# Designing a minibinder for a PadR-like regulator

The target is an archaeal transcriptional regulator of the PadR-like family. Its site is mostly helical, with a patch of small and hydrophobic residues bordered by many acidic side chains.

Target sequence: MYDLTGFQRDLLYVVAGLDDPHGLAIKDELEDYYEKEIHHGRLYPNLDTLVEKGLIEKSQRDRRTNEYSTTRRGTREIEARTEWEAGDIDHDG

Starting binder, 63 residues: PSNMSLVEVVREMFRLANEPGGNPEALRRLKRLVAENAPRMSQQESILAAVLIRRAERKVAAQ

Predicted starting complex, target first:
């Protein structure tokens, strides 16, 4: 439903696949898939955008560490996108 | 073996990866499910599959 950049959608799916990750875990998984470095200045603003859109939530694990988790809306976004790609959803409606 | 919709495939990937206690059979089934469906998976679904497999592998290795 939300119009995400490719990078933001990649981030959403990484967060959904990990179990309550902190930012470094997310970075490491994406870098492994991309085989490229991802700069902190690109990563965290895009995670914050996903939080603002309600697709993931950020919570404090301890005084210095935030974790992220996928919200129900984020899960529904993943499923809706998958249905759309499979042609199950009316493309005009 | 069945003709699962892609949404069903994604849900099954999560279910298999979330098996408690690091089940080697669940890991093998997850890898097979991903391999069978890889040609029709998007980039993001492929990323999700890779993350889930590594998570399941870590659980098995921790046994």
């Amino acid at each position: 439903m939300y119009d995400l950049t490719g990078f933001q959608r990649d981030l959403l799916y990484v967060v959904a696949g990990l179990d309550d990750p902190h930012g470094l875990a997310i970075k490491d998984e994406l870098e492994d898939y991309y085989e490229k470095e991802i700069h902190h200045g690109r990563l965290y603003p895009n995670l914050d955008t996903l939080v603002e859109k309600g697709l993931i939530e950020k919570s404090q694990r301890d005084r210095r560490t935030n974790e992220y988790s996928t919200t129900r809306r984020g899960t529904r976004e993943i499923e809706a996108r998958t249905e759309w790609e499979a042609g199950d959803i009316d493309h005009d409606g | 073996p069945s003709n699962m919709s892609l949404v069903e495939v994604v849900r099954e990937m999560f279910r298999l990866a979330n098996e408690p206690g690091g089940n080697p059979e669940a890991l093998r089934r997850l890898k097979r499910l991903v391999a069978e469906n890889a040609p029709r998976m998007s980039q993001q679904e492929s990323i999700l599959a890779a993350v889930l497999i590594r998570r399941a592998e870590r659980k098995v290795a921790a046994q």

Every structure and outcome here is a computational prediction, with no assay behind it.

The binder meets the site mainly through its helices 1 and 3. Each trial changes the template, meaning the best design so far. Target residues are always identified as such; all others belong to the binder.

## Trial 1

Problem: Does p.Ser42Tyr + p.Gln44Leu weaken or strengthen predicted binding?

Solution: It weakens it greatly. In helix 3, Gln44 hydrogen-bonds to target Asp10, which a leucine side chain cannot do. In the loop, Ser42 only grazes target Glu85, whereas Tyr42 rests against target Arg81 and Thr82. The binder shifts, and Arg58 loses its salt bridge to target Glu29.

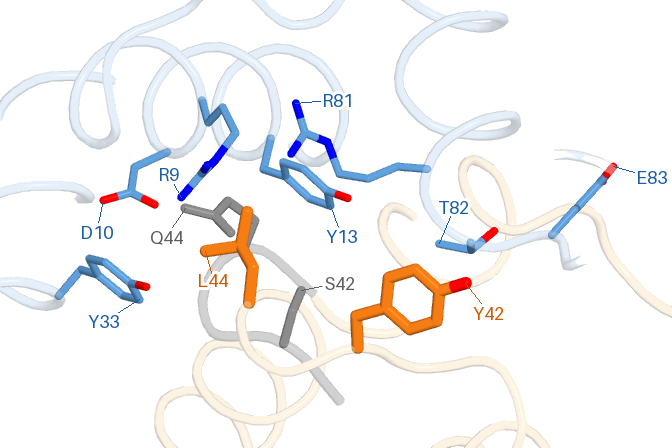
The changes p.Ser42Tyr + p.Gln44Leu, old side chains gray and new ones orange, with target residues including Asp10, Tyr13 and Arg81 in blue. In every panel, a dashed line is a polar contact in that particular model; a bond that most other predictions lack is treated as absent in the text.

## Trial 2

Problem: In the computational model, does p.Leu6Arg + p.Val7Leu + p.Arg55Gln tighten or loosen the complex?

Solution: It tightens the complex, and this variant becomes the template. In helix 1, position 6 trades contact with target Thr82 for a salt bridge to target Glu85, while Leu7 lies against target Glu79 and Glu83. In helix 3, Gln55 touches target Asp19, giving up arginine's hydrogen bond to the backbone of target Gly17. No single change can take the credit.

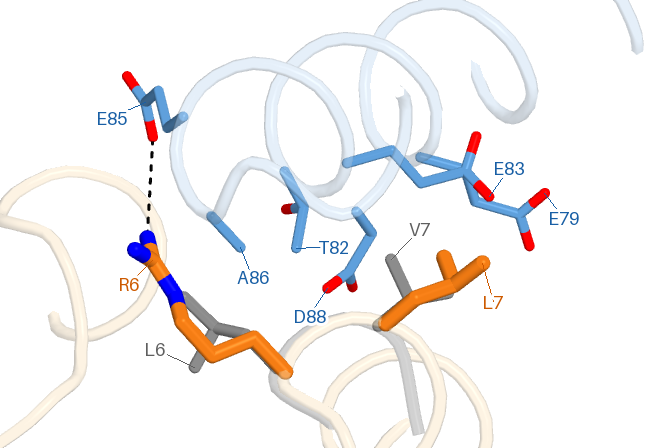
The changes p.Leu6Arg + p.Val7Leu beside target Glu79, Glu83 and Glu85.

## Trial 3

Problem: Does the p.Arg6Lys + p.Arg11Ala + p.Ser42Ala variant retain less predicted affinity than the template?

Solution: Yes, far less. Helix 1 loses the salt bridges from Arg6 to target Glu85 and from Arg11 to target Glu79. Lys6 keeps the charge without making the bridge, and Ala42 stays marginal, so the lost charge pairing is the likely cause.

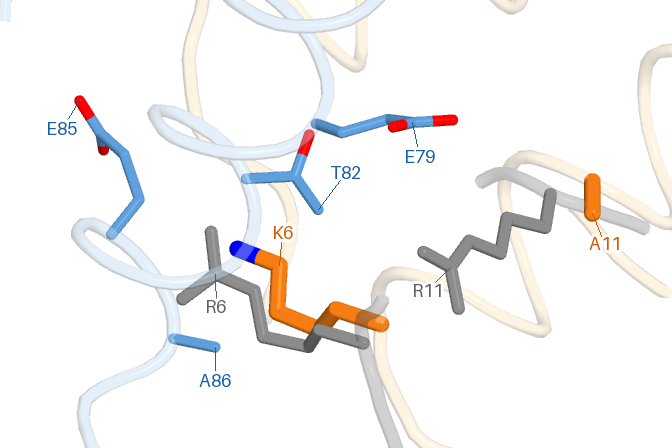
The changes p.Arg6Lys + p.Arg11Ala near target Glu79, Glu85 and Ala86.

## Trial 4

Problem: Is it true that p.Gln44Asp + p.Lys59Tyr would leave binding unaffected?

Solution: No, predicted binding drops sharply. Asp44 gains salt bridges to target Arg9 and Arg81 but sits near target Asp10 and Glu85, where repulsion may outweigh that gain. Late in helix 3, Tyr59 offers target Asp19 a hydrogen bond in place of lysine's salt bridge.

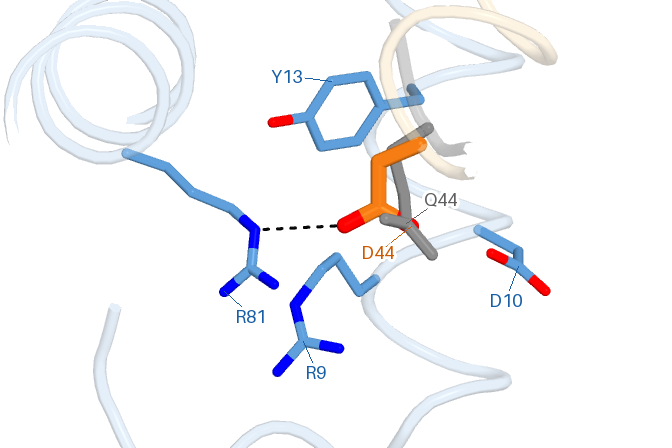
The change p.Gln44Asp among target Arg9, Asp10, Tyr13 and Arg81.

## Trial 5

Problem: If we introduce p.Leu52Tyr + p.Gln55Asn, should we expect the binder to improve?

Solution: No, expect a steep decline. Leu52, in helix 3, lies against target Gly17. The larger tyrosine also reaches target Ala16, while Phe14 in helix 1 loses that contact, which suggests crowding. The shorter Asn55 only brushes target Asp19.

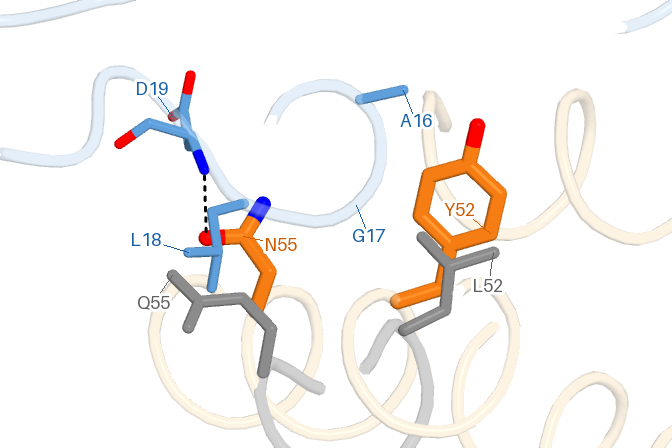
The changes p.Leu52Tyr + p.Gln55Asn opposite target Ala16, Gly17 and Asp19.

## Trial 6

Problem: Does p.Phe14Asn + p.Gln44Ile weaken or strengthen modelled binding?

Solution: It weakens it severely, and the binder cannot be placed reliably. In the template, Phe14 covers target Ala16 and Gln44 hydrogen-bonds to target Asp10. Making the first polar and the second nonpolar plausibly mismatches both.

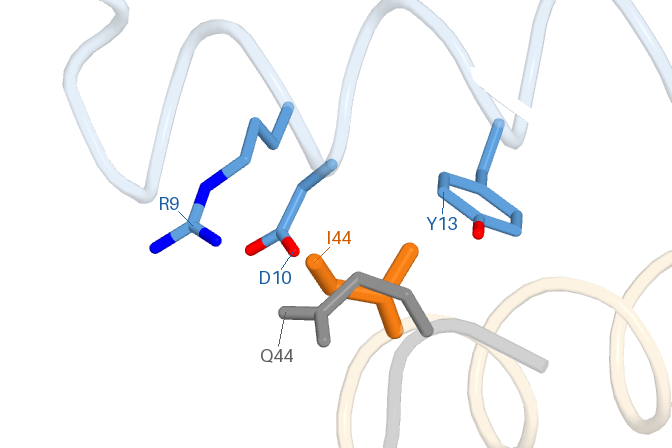
The change p.Gln44Ile with target Arg9, Asp10 and Tyr13.

## Trial 7

Problem: In the model, does p.Arg11Ala + p.Gln43Trp + p.Ile47His tighten or loosen the complex?

Solution: It loosens it greatly, leaving no trustworthy arrangement to inspect. Alanine cannot keep the Arg11 bridge to target Glu79. In the template's helix 3, Gln43 and Ile47 both lean on target Tyr33, a fit that bulky tryptophan and polar histidine may disturb.

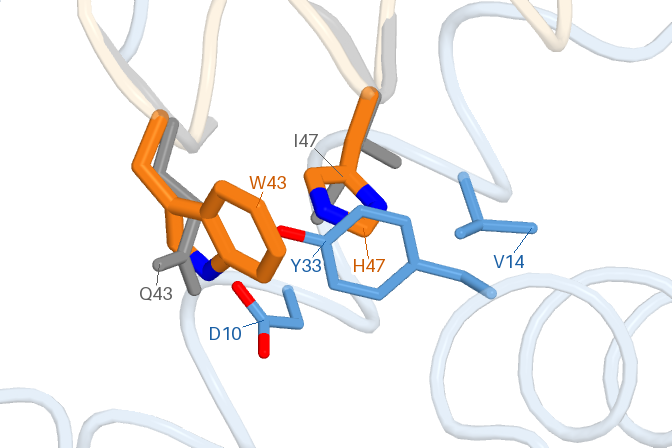
The changes p.Gln43Trp + p.Ile47His, overlaid on the template's pose, near target Asp10, Val14 and Tyr33.

## Trial 8

Problem: Does the p.Arg6Leu + p.Gln55Arg + p.Ala56Leu variant retain less computed affinity than the template?

Solution: No, it retains about the same, and the template stays. Leu6 gives up the bridge to target Glu85, which gains a hydrogen bond from Ser42. Arg55 again bonds to the backbone of target Gly17, and position 56 in helix 3 makes no lasting contact either way. Since positions 6 and 55 revert without clear cost, Leu7 may matter in trial 2, although compensation here is also possible.

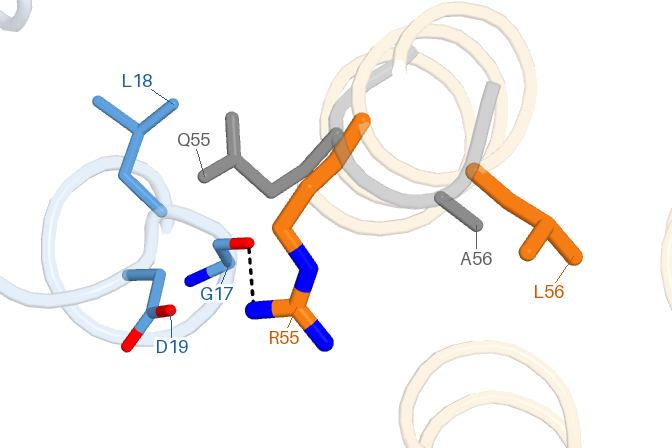
The changes p.Gln55Arg + p.Ala56Leu with target Gly17, Leu18 and Asp19.

## Trial 9

Problem: Is it true that p.Leu7Tyr + p.Arg11Pro + p.Lys59Gly would leave binding unaffected?

Solution: No, computed binding falls steeply. Tyr7 leaves target Glu79 for target Ala86, and the salt bridges from positions 6, 11 and 59 all disappear. Proline and glycine also tend to destabilize helices, which may add to the loss.

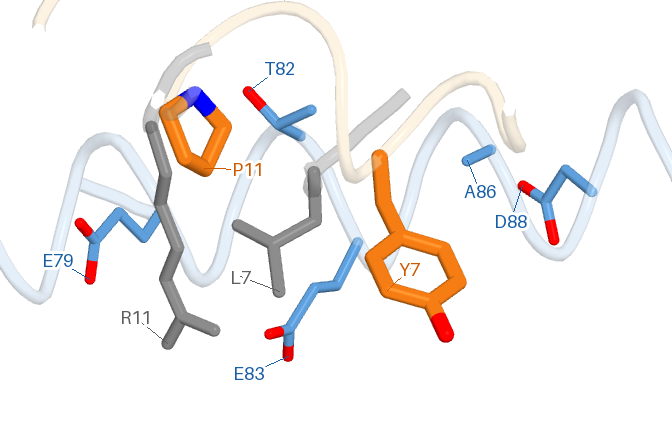
The changes p.Leu7Tyr + p.Arg11Pro near target Glu79, Glu83 and Ala86.

## Trial 10

Problem: If we introduce p.Ser42Ala + p.Glu45Asp + p.Leu48Arg, should we expect improvement?

Solution: No, expect a large decline, with the binder's placement uncertain. In the template's helix 3, Leu48 sits against target Tyr13 and Ala16, a largely nonpolar spot that probably suits arginine poorly. Shortening Glu45 may also break its hydrogen bond to target Thr82.

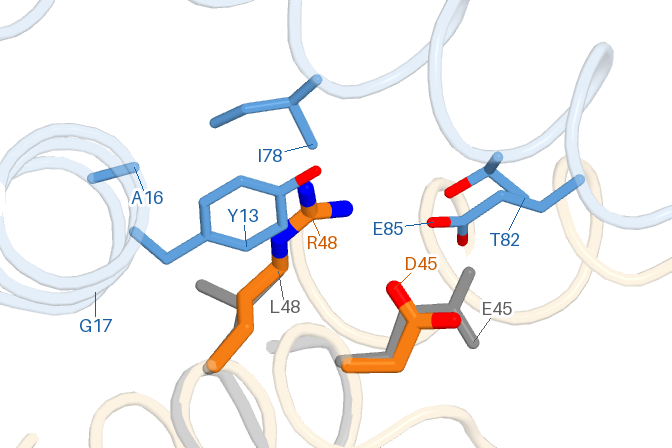
The changes p.Glu45Asp + p.Leu48Arg, overlaid on the template's pose, near target Tyr13, Ala16 and Thr82.

## Trial 11

Problem: Does p.Val51Leu + p.Leu52Phe weaken or strengthen predicted binding?

Solution: It weakens it greatly. Val51, in helix 3, nestles among target Val14, Gly17, Leu18 and Glu29. In the variant the binder moves: Leu51 meets target Tyr13, Phe52 finds no stable partner, and Arg58 loses its bridge to target Glu29. The combined bulk seems too much for the original fit.

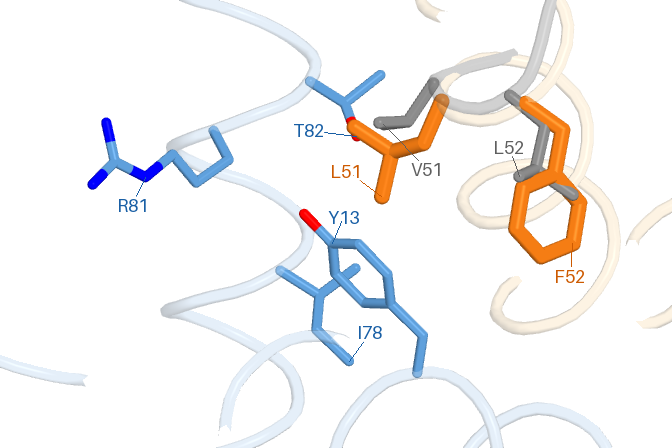
The changes p.Val51Leu + p.Leu52Phe, with the old binder overlaid on the new pose, near target Tyr13, Ile78 and Arg81.

## Trial 12

Problem: In the model, does p.Asn18Val + p.Glu45Met tighten or loosen the complex?

Solution: It loosens it sharply. Met45 removes a negative charge near target Glu85 but merely touches target Thr82, where glutamate makes a hydrogen bond. Arg6 loses its salt bridge, and position 18 in helix 1 loses a faint contact with target Asp19. The lost polar contacts apparently outweigh any relief from repulsion.

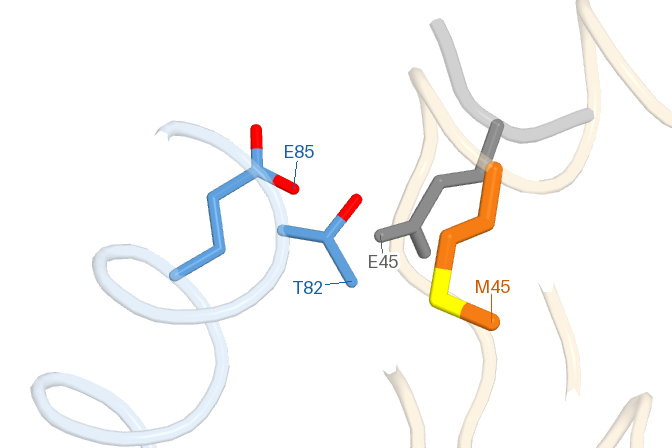
The change p.Glu45Met beside target Thr82 and Glu85.

## Trial 13

Problem: Does the p.Arg11Ala + p.Leu48Val variant retain less predicted affinity than the template?

Solution: Yes, much less. Ala11 cannot bridge to target Glu79, and the shorter Val48 still touches target Tyr13 but no longer reaches target Ala16. Either loss, or both, could be responsible.

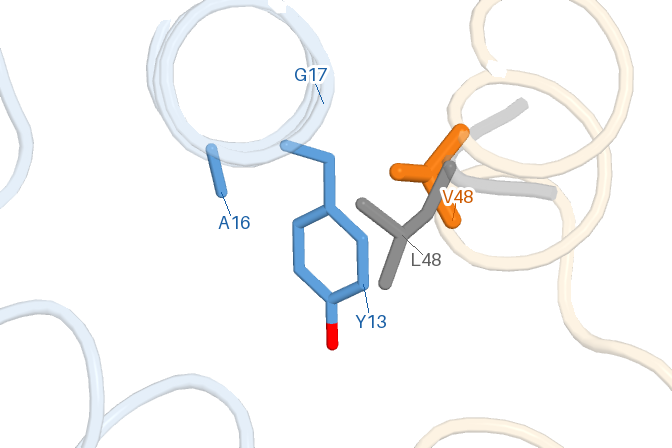
The change p.Leu48Val opposite target Tyr13, Ala16 and Gly17.

## Trial 14

Problem: Is it true that p.Arg11His + p.Val51Leu + p.Gln55Ser would leave binding unaffected?

Solution: No, predicted binding drops. His11 replaces the salt bridge to target Glu79 with a hydrogen bond, Ser55 scarcely reaches target Asp19, and Arg58 loses its bridge to target Glu29. Leu51 keeps valine's partners, so leucine here need not cause the shift seen in trial 11.

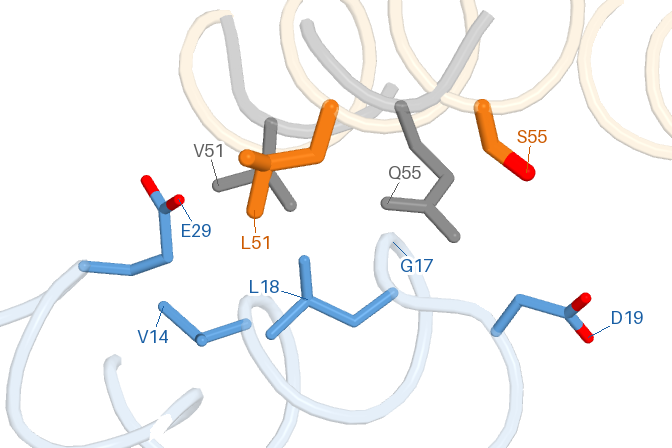
The changes p.Val51Leu + p.Gln55Ser near target Val14, Leu18, Asp19 and Glu29.

## Trial 15

Problem: If we introduce p.Leu7Ser + p.Arg11Tyr + p.Gln44His, should we expect a better binder?

Solution: No, expect a much poorer one. His44 preserves the hydrogen bond to target Asp10, so the cost may lie in helix 1. There, Ser7 exchanges leucine's packing for a hydrogen bond to target Glu83, and Tyr11 loses the bridge to target Glu79.

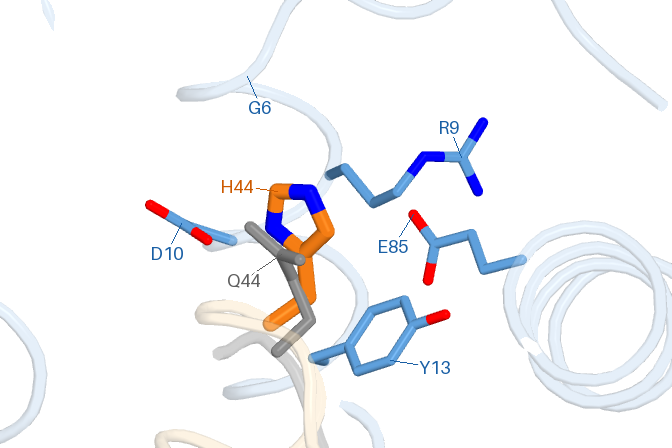
The change p.Gln44His among target Gly6, Arg9, Asp10 and Tyr13.

## Trial 16

Problem: Does p.Arg6Val + p.Glu45Tyr + p.Arg54Leu weaken or strengthen computed binding?

Solution: It weakens it severely, and no dependable structure of the complex emerges. In the template, Arg54 in helix 3 pairs with target Glu29 and Asp32, and Arg6 with target Glu85. Nonpolar replacements cannot form those bridges, and Tyr45 may fit poorly beside target Thr82.

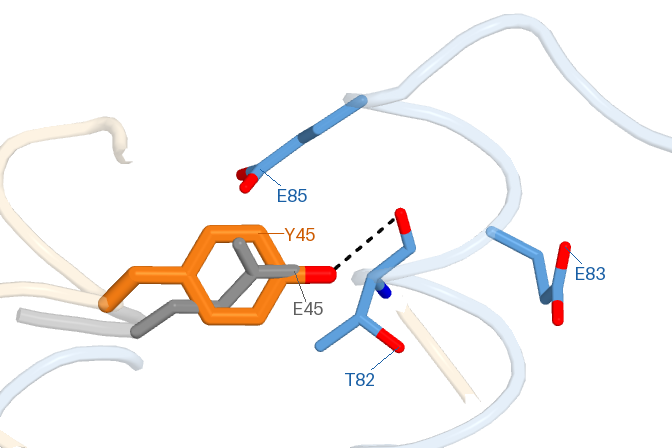
The change p.Glu45Tyr with target Thr82, Glu83 and Glu85.

## Trial 17

Problem: In the model, does p.Gln44Trp + p.Leu52Thr + p.Gln55Arg tighten or loosen the complex?

Solution: It loosens it greatly. Trp44 keeps the hydrogen bond to target Asp10 and adds packing, Thr52 still meets target Gly17, and Arg55 bonds to the target backbone. Gln43 parts from target Tyr33, but the contacts do not readily explain so large a loss.

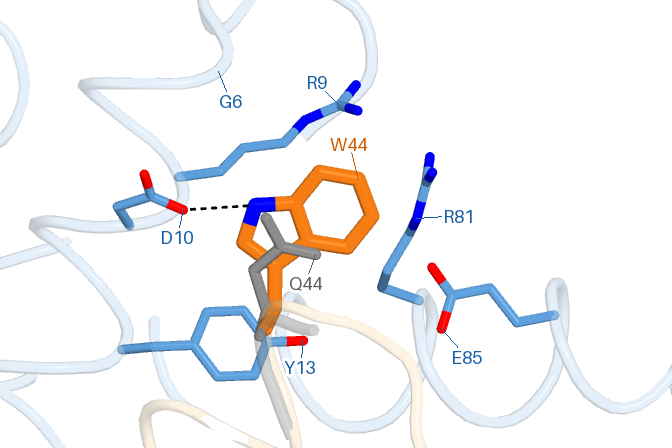
The change p.Gln44Trp among target Asp10, Tyr13, Arg81 and Glu85.

## Trial 18

Problem: Does the p.Phe14Leu + p.Leu52Ala variant retain less predicted affinity than the template?

Solution: No, it holds more, and becomes the template. Leu14 keeps the contact with target Ala16. Ala52 only skims target Gly17, against which the binder's Ala17 now settles. Smaller side chains may let helix 1 approach more closely, though neither change is tested alone.

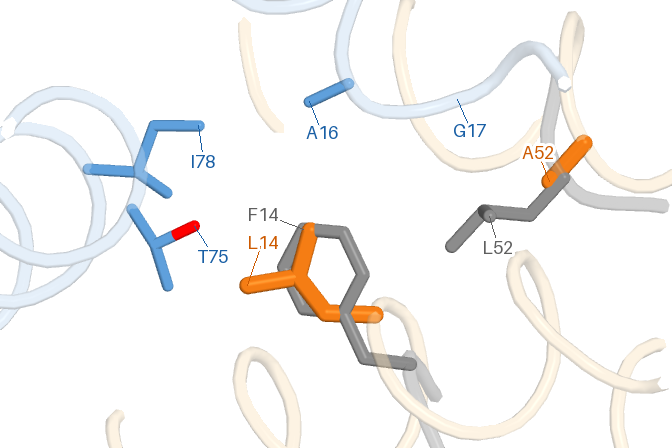
The changes p.Phe14Leu + p.Leu52Ala near target Ala16, Gly17, Thr75 and Ile78.

## The resulting design

The best design comes from trial 18 and carries p.Leu6Arg + p.Val7Leu + p.Phe14Leu + p.Leu52Ala + p.Arg55Gln. It is predicted to bind far better than the start, with a confidently modelled interface.

Final sequence: PSNMSRLEVVREMLRLANEPGGNPEALRRLKRLVAENAPRMSQQESILAAVAIRQAERKVAAQ

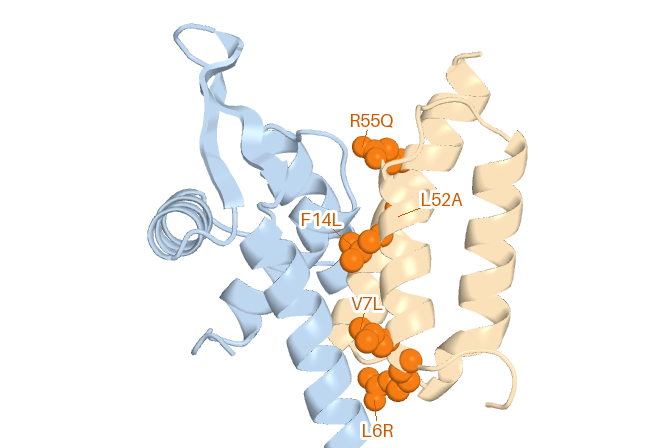
The final complex, target pale blue and binder pale orange, with side chains that differ from the start as orange spheres.

## What this target wants

Because every trial combines changes, the preferences of single positions are inferences. Around the acidic border, the predictions favor positive side chains: Arg11 for target Glu79, Arg54 for target Glu29 and Asp32, Arg58 for target Glu29, and Lys59 for target Asp19. Every variant lacking Arg11 fares worse, whereas the bridge from Arg6 to target Glu85 appears replaceable.

In the middle, they favor moderate aliphatic side chains: Ile47 against target Tyr33, Leu48 against target Tyr13 and Ala16, and Val51 against target Val14 and Leu18. The compact pair Leu14 and Ala52 suits target Ala16 and Gly17, while farther out Leu7 lies along target Glu79 and Glu83.

They also favor keeping Gln44 and Glu45, hydrogen-bonded to target Asp10 and Thr82 respectively. Position 55 accepts glutamine or arginine, both long enough to bond to the target backbone.

The predictions argue against aromatic bulk at 52, charge at 48, an acid or a purely nonpolar residue at 44, and helix breakers in place of salt-bridging residues. Added contacts alone do not ensure better predicted binding.